# Nanobody mutants against an IS200/IS605 family transposase

The target is an IS200/IS605 family transposase from Bacillota.

Target sequence: MDGYKKNSHAVYDIKYHVVWVTKYRYKVLYGQIAISTKELIRQGCEAKGTTILQGSVGKEHIYLLLSCPPSLAPSKILQYLKERSSRLLQDQFPELKKKYWGQHLWAKGYFCASVGRVDEETIRNYIAKQSSEEKNETFRIEE

Starting nanobody, numbered sequentially: QVQLVESGGGLVQPGRSLRLSCAASGYTVSINIMAWYRQAPGKQRELVASIFNDGSLEYADSVKGRFTISRDNGKNTVYLQMNSLKPEDTAVYYCNVLPDNYWGQGTQVTVSS

Backbone model:
Amino acid sequence: MDGYKKNSHAVYDIKYHVVWVTKYRYKVLYGQIAISTKELIRQGCEAKGTTILQGSVGKEHIYLLLSCPPSLAPSKILQYLKERSSRLLQDQFPELKKKYWGQHLWAKGYFCASVGRVDEETIRNYIAKQSSEEKNETFRIEE
Amino acid sequence: QVQLVESGGGLVQPGRSLRLSCAASGYTVSINIMAWYRQAPGKQRELVASIFNDGSLEYADSVKGRFTISRDNGKNTVYLQMNSLKPEDTAVYYCNVLPDNYWGQGTQVTVSS
């Protein structure tokens, strides 16, 4: 019942390992900023029909293992997540807006690679180990 | 296993140039985020330049127009061409790779008359 996708055309989600970073690599994603970043990314992924299989909010980067419908390009997901979170975080946290002068929070570039079955477990474990502990959550904040 | 080895540092006079190299093993530079950082004595480590999978670049404001990051996939090497060097560029320069967040040992650049 749960977790089974029924599709008469045998359409499967595609898994991606995605990384992006704060502009200038400033270590700004801590405390309440990190908590809000995590929630905004979770909400954005849900809104676009994607699933975070594993994720980590670092002080200057975001690591995700995403499951995406094949019709949805990962560049489109990332553009949405980055643009939305940059605006909303700077609206919520004046110290962040001041540090970036109201400009882009995130660097323009990113890393994205599709993930085969052989590599998935390794990537999941790597991302999970970026956090020292979390309750039963797959999307965590690094210490 | 990943190894990053920086080279090309040295003592130079202001206004001169250096080219730093970061030789990588265990990665292809075209599929990773590669960056140069620097750390001056008594200062925090700071980003100098990044090169991303899609070929986009990012530079710190203090080095724009003077420094150029590039890569040679045939040699698994990322470069930092440093022109018009100033005393304030004096630092240990480090190469970094994401997603795995490995660091090299660093190479010293000293700009002094």

All structures and outcomes here are computed, not measured, and real binding may differ.

## 1. p.Ile33Leu

Binder Ile33, in CDR1, rests against target Val19, Tyr110 and Phe111. The swap to leucine ranks lower than the starting design, which remains the parent. Leu33 keeps Val19 and Phe111 but loses Tyr110. With size unchanged, the position of the side chain's branch probably matters.

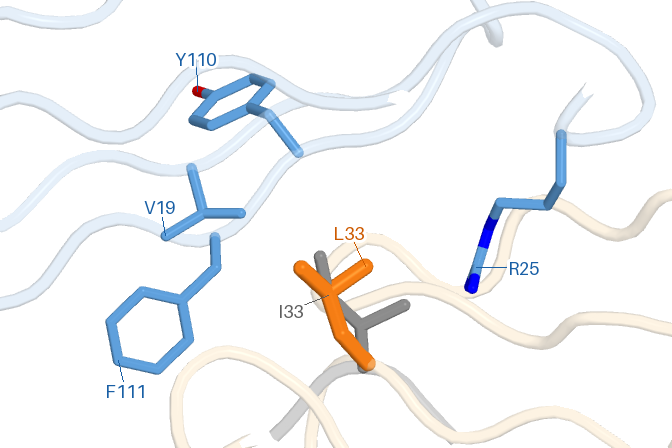
Close-up of p.Ile33Leu (old side chain gray, new one orange) with target Val19, Arg25, Tyr110 and Phe111 in blue. These views use one predicted model apiece and draw its polar contacts as dashes; a bond that most other predictions lack is treated as absent in the text.

## 2. p.Ser50Gly

Binder Ser50, in CDR2, only grazes target Arg25. Glycine here is strongly disfavored by the calculation. The mutant cannot be placed reliably on the target, which so light a contact does not explain. Glycine's flexibility may unsettle CDR2.

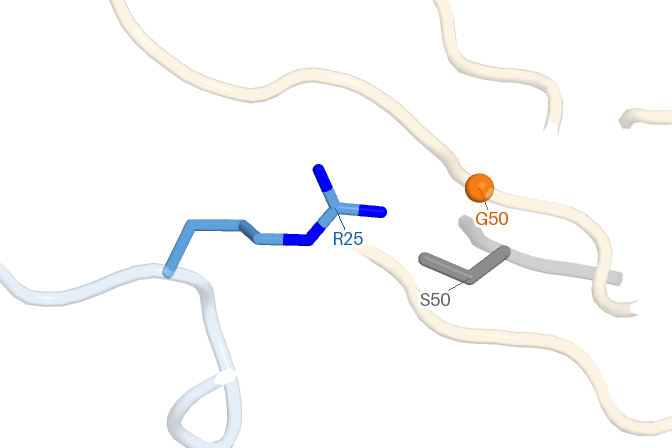
Close-up of p.Ser50Gly with target Arg25.

## 3. p.Ile33Val

This swap trims a carbon from binder Ile33, the neighbor of target Val19, Tyr110 and Phe111. It ranks far lower, and no dependable binding arrangement emerges. Valine keeps isoleucine's branching but is shorter, while leucine kept only the size, so the site seems to need both reach and shape.

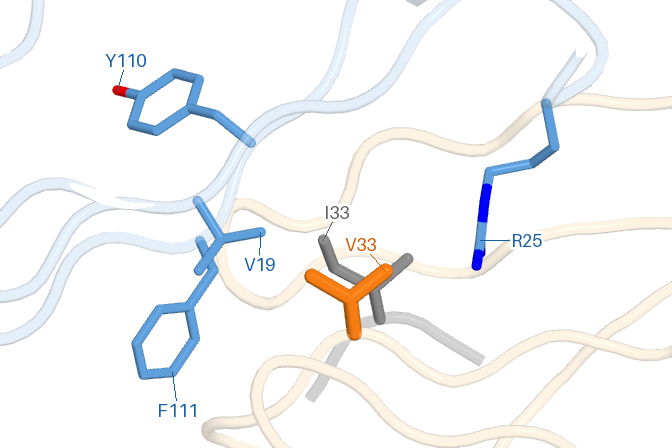
Close-up of p.Ile33Val with target Val19, Arg25, Tyr110 and Phe111.

## 4. p.Asn32Tyr

Binder Asn32, in CDR1, brushes target Phe111. The swap to tyrosine is predicted to boost binding, and this mutant becomes the parent. Tyr32 lies firmly against Phe111, whose nonpolar ring likely suits another aromatic ring better than a small polar amide.

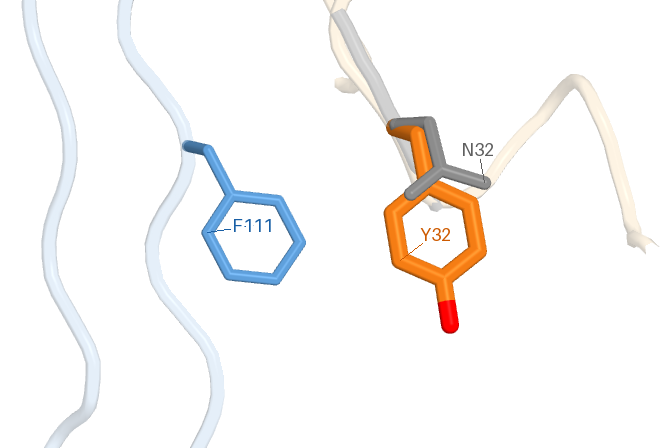
Close-up of p.Asn32Tyr with target Phe111.

## 5. p.Phe52Met and p.Asn53Leu

In the parent's CDR2, Phe52 covers target Val21, Ala107 and Gly109, while Asn53 skims target Tyr110. The double mutant underperforms badly in silico, and its placement is uncertain. Losing the flat ring could be responsible, but this pairing cannot separate the two swaps.

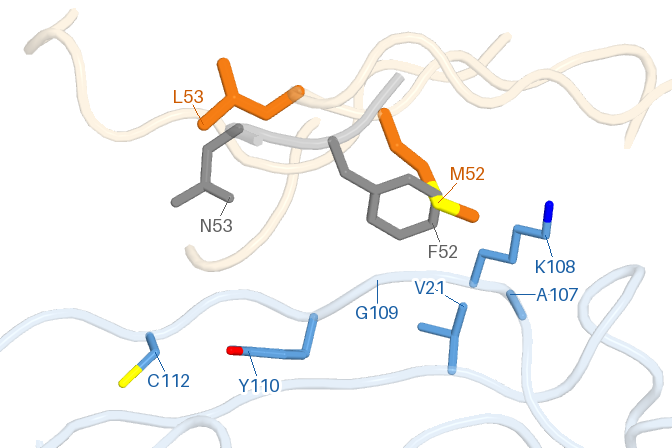
Close-up of p.Phe52Met and p.Asn53Leu with target Val21, Ala107, Lys108, Gly109, Tyr110 and Cys112.

## 6. p.Phe52Ser

Serine replaces the binder ring that sits over target Val21, Ala107 and Gly109. The mutant comes out far behind in the prediction, without a trustworthy docked structure. These small target residues offer a shallow, largely nonpolar surface that a short polar side chain presumably leaves uncovered.

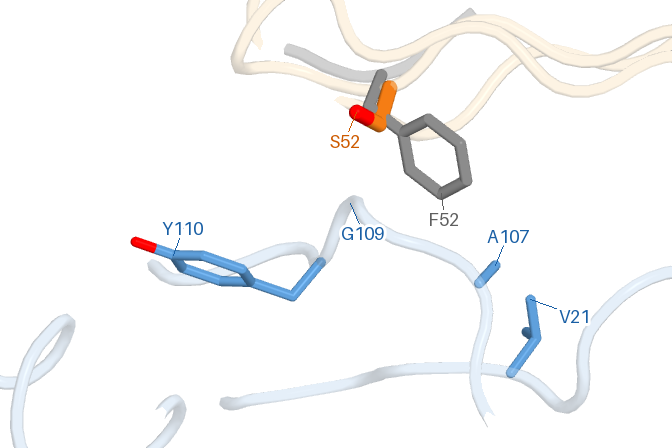
Close-up of p.Phe52Ser with target Val21, Ala107, Gly109 and Tyr110.

## 7. p.Ile33Leu and p.Asn53His

In the current parent, Ile33 contacts target Tyr110 and Phe111, and Asn53 just reaches Tyr110. Together the swaps are predicted to diminish binding. Leu33 retains both aromatic partners, and His53 leans on Tyr110 and hydrogen bonds to its backbone, so the contacts do not explain the decline. Leucine also ranked lower alone, which makes it a suspect, but histidine's own effect is unknown.

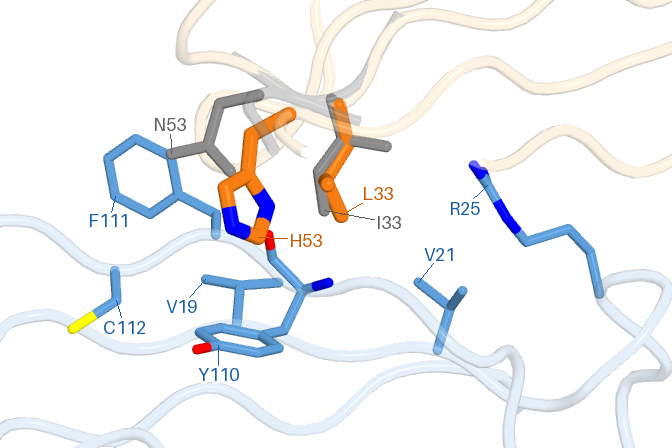
Close-up of p.Ile33Leu and p.Asn53His with target Val19, Val21, Arg25, Tyr110, Phe111 and Cys112.

## 8. p.Glu58Tyr

Binder Glu58, in CDR2, lies along target Lys23 and hydrogen bonds to the backbone of target Tyr24. Tyrosine ranks much lower, and the prediction fails to settle on a complex. A bulky neutral ring probably cannot replace a carboxylate that both accepts a hydrogen bond and complements the nearby lysine's charge.

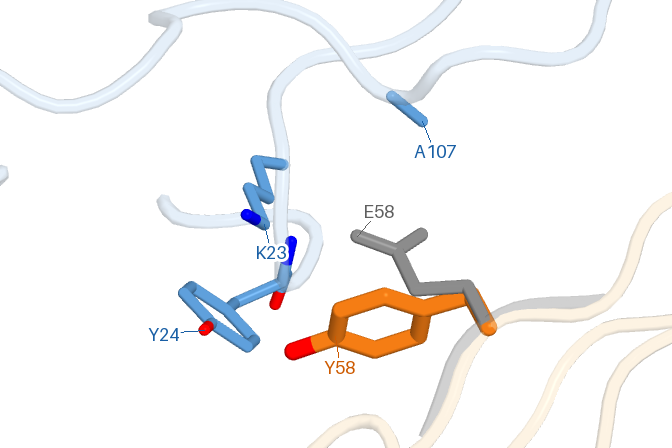
Close-up of p.Glu58Tyr, laid onto the parent's pose, with target Lys23, Tyr24 and Ala107.

## 9. p.Phe52Leu

Leucine offers a nonpolar substitute for binder Phe52 against target Val21, Ala107 and Gly109. The calculation heavily disfavors it and gives no reliable orientation. Hydrophobicity alone appears insufficient, perhaps because a branched side chain cannot lie flat across this patch.

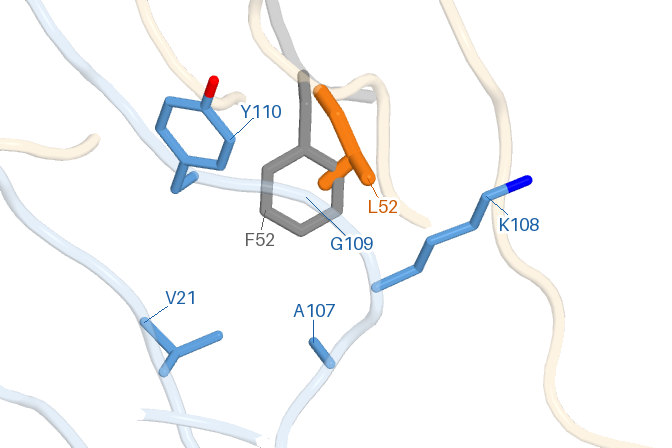
Close-up of p.Phe52Leu with target Val21, Ala107, Lys108, Gly109 and Tyr110.

## 10. p.Thr28Ile and p.Asn53Pro

Binder Thr28, in CDR1, has no lasting contact with the target, and binder Asn53 grazes target Tyr110. The double mutant outperforms the parent in silico, so both swaps are carried forward alongside Tyr32. Ile28 still has no steady partner and Pro53 meets Tyr110 only lightly, leaving the gain unexplained by contacts. Proline might stiffen CDR2 in a useful shape, but neither swap can be credited individually.

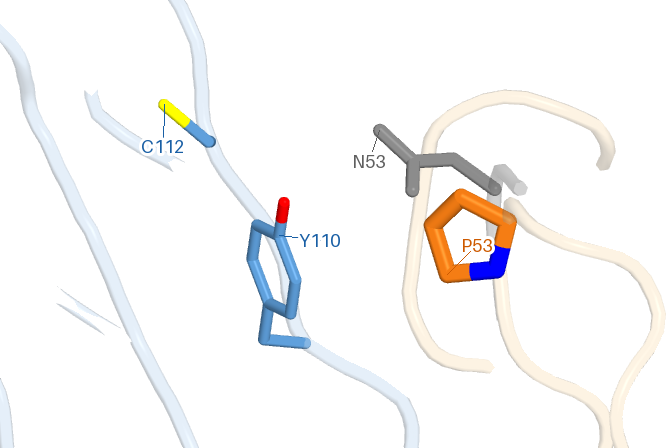
Close-up of p.Asn53Pro with target Tyr110 and Cys112.

## 11. p.Pro99His

Binder Pro99, in CDR3, nestles against target His17, Val19 and Phe111, and its backbone hydrogen bonds to target Tyr63 and Tyr126. Histidine comes out well behind in the prediction, by a large margin, with no credible placement. The larger, more polar ring may crowd this niche while giving up proline's hold on the loop's shape.

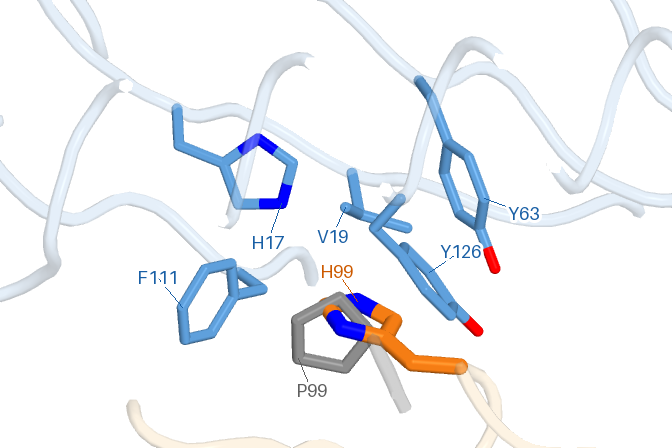
Close-up of p.Pro99His with target His17, Val19, Tyr63, Phe111 and Tyr126.

## 12. p.Phe52Leu

This swap returns in a parent that now carries Ile28 and Pro53, where Phe52 still spans target Val21, Ala107 and Gly109. It ranks far lower again. This time there is a structure to inspect: Leu52 keeps Ala107 and Gly109 but loses Val21, while binder Ile33 picks up target Val19. That fits the idea that only the ring is broad enough to cover the whole patch.

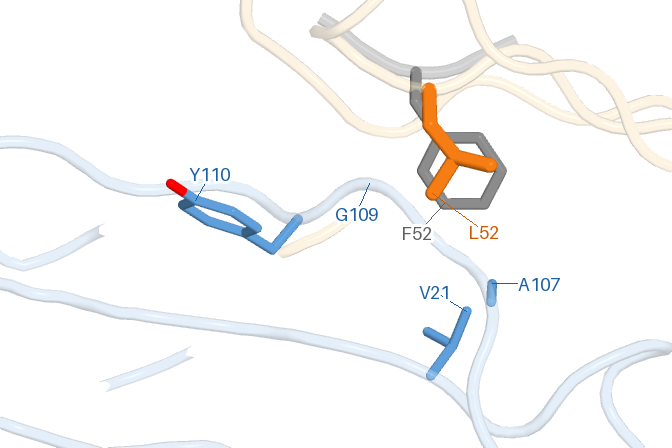
Close-up of p.Phe52Leu with target Val21, Ala107, Gly109 and Tyr110.

## 13. p.Asp100Pro

Binder Asp100, in CDR3, hydrogen bonds through its backbone to target Tyr126. Proline is favored by the calculation, and the mutant becomes the parent. Pro100 presses against Tyr126, and its backbone hydrogen bonds to Gln130 on the same target helix. Binder Leu98 gains contact with target Tyr63, while Pro99 gives up its backbone hydrogen bonds to Tyr63 and Tyr126. Closer nonpolar contact and a stiffer loop plausibly outweigh the lost bonds.

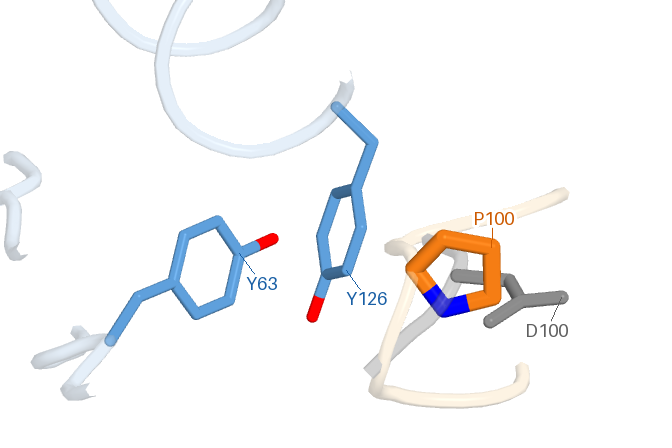
Close-up of p.Asp100Pro with target Tyr63 and Tyr126.

## 14. p.Glu58Ser

Binder Glu58 now runs alongside target Lys23 and Tyr24, still hydrogen bonding to the Tyr24 backbone. The swap to serine is predicted to diminish binding. Ser58 loses Lys23 and the hydrogen bond, keeping only a faint touch on Tyr24. Since both small and large neutral replacements fall behind, glutamate's combination of length and charge likely matters.

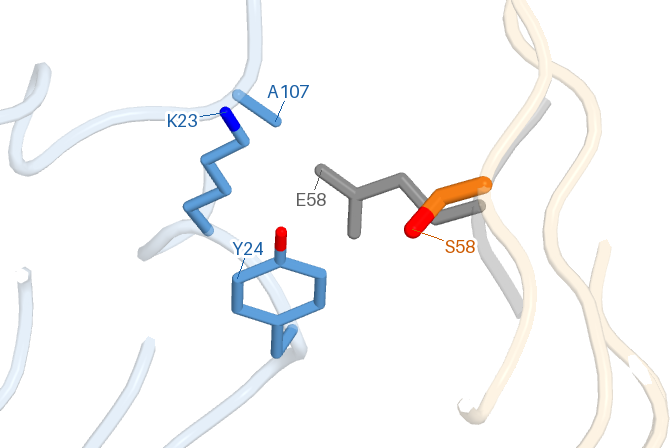
Close-up of p.Glu58Ser with target Lys23, Tyr24 and Ala107.

## 15. p.Tyr32Phe

This swap removes the hydroxyl from binder Tyr32, which rests on target Phe111. The mutant ranks about level with the parent, and Tyr32 stays. Phe32 preserves the contact, suggesting that the ring supplies the benefit and the hydroxyl adds little.

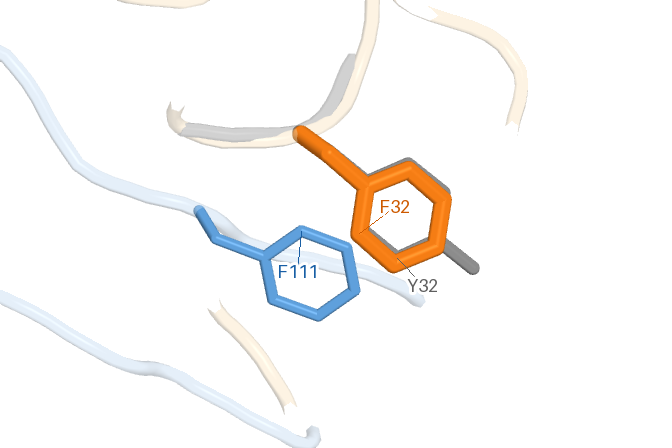
Close-up of p.Tyr32Phe with target Phe111.

## The final design and what the target wants

The best design overall is mutant 13, carrying p.Thr28Ile, p.Asn32Tyr, p.Asn53Pro and p.Asp100Pro. It ranks far higher than the starting nanobody, and its interface is predicted with confidence.

Final sequence: QVQLVESGGGLVQPGRSLRLSCAASGYIVSIYIMAWYRQAPGKQRELVASIFPDGSLEYADSVKGRFTISRDNGKNTVYLQMNSLKPEDTAVYYCNVLPPNYWGQGTQVTVSS

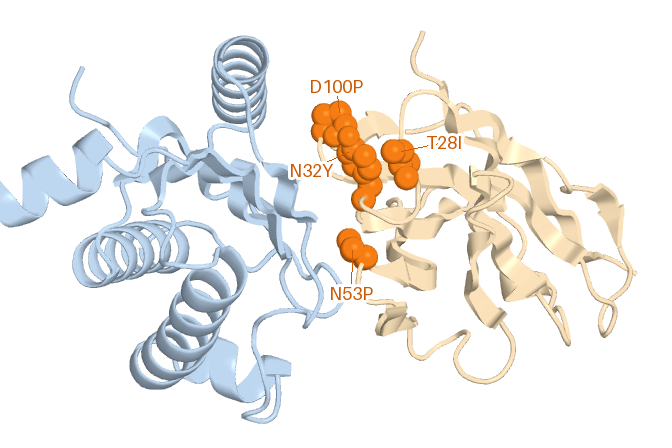
The whole final complex, with the target pale blue, the binder pale orange and side chains that differ from the start as orange spheres.

The predictions favor well-fitted nonpolar side chains over the target's strands and neighboring loop. Target Phe111 suits an aromatic ring at binder position 32, either tyrosine or phenylalanine, with isoleucine at 33 bridging to Tyr110. Target Val21, Ala107 and Gly109 call for phenylalanine at 52. Proline at 53 sits against Tyr110, though its advantage appears only together with Ile28.

In CDR3, the calculation prefers prolines at 99 and 100. Pro99 meets target His17, Val19, Phe111 and Tyr126, while Pro100 engages Tyr126 and Gln130. Beside them, Leu98 contacts target Val19, His61 and Tyr63.

The target's basic loop, Lys23 to Arg25, favors glutamate at binder position 58. Framework residues also hold this loop, with Tyr37 hydrogen bonding to Arg25 and Leu47 lying against Tyr24 and Arg25, although neither is varied here, nor is Leu98.

The predictions argue against leucine or valine at 33, glycine at 50, loss of the ring at 52, serine or tyrosine at 58, and histidine at 99. The modelled gains come where the starting side chains have little contact with the target, whereas even conservative swaps at the closely fitted Ile33 and Phe52 are disfavored.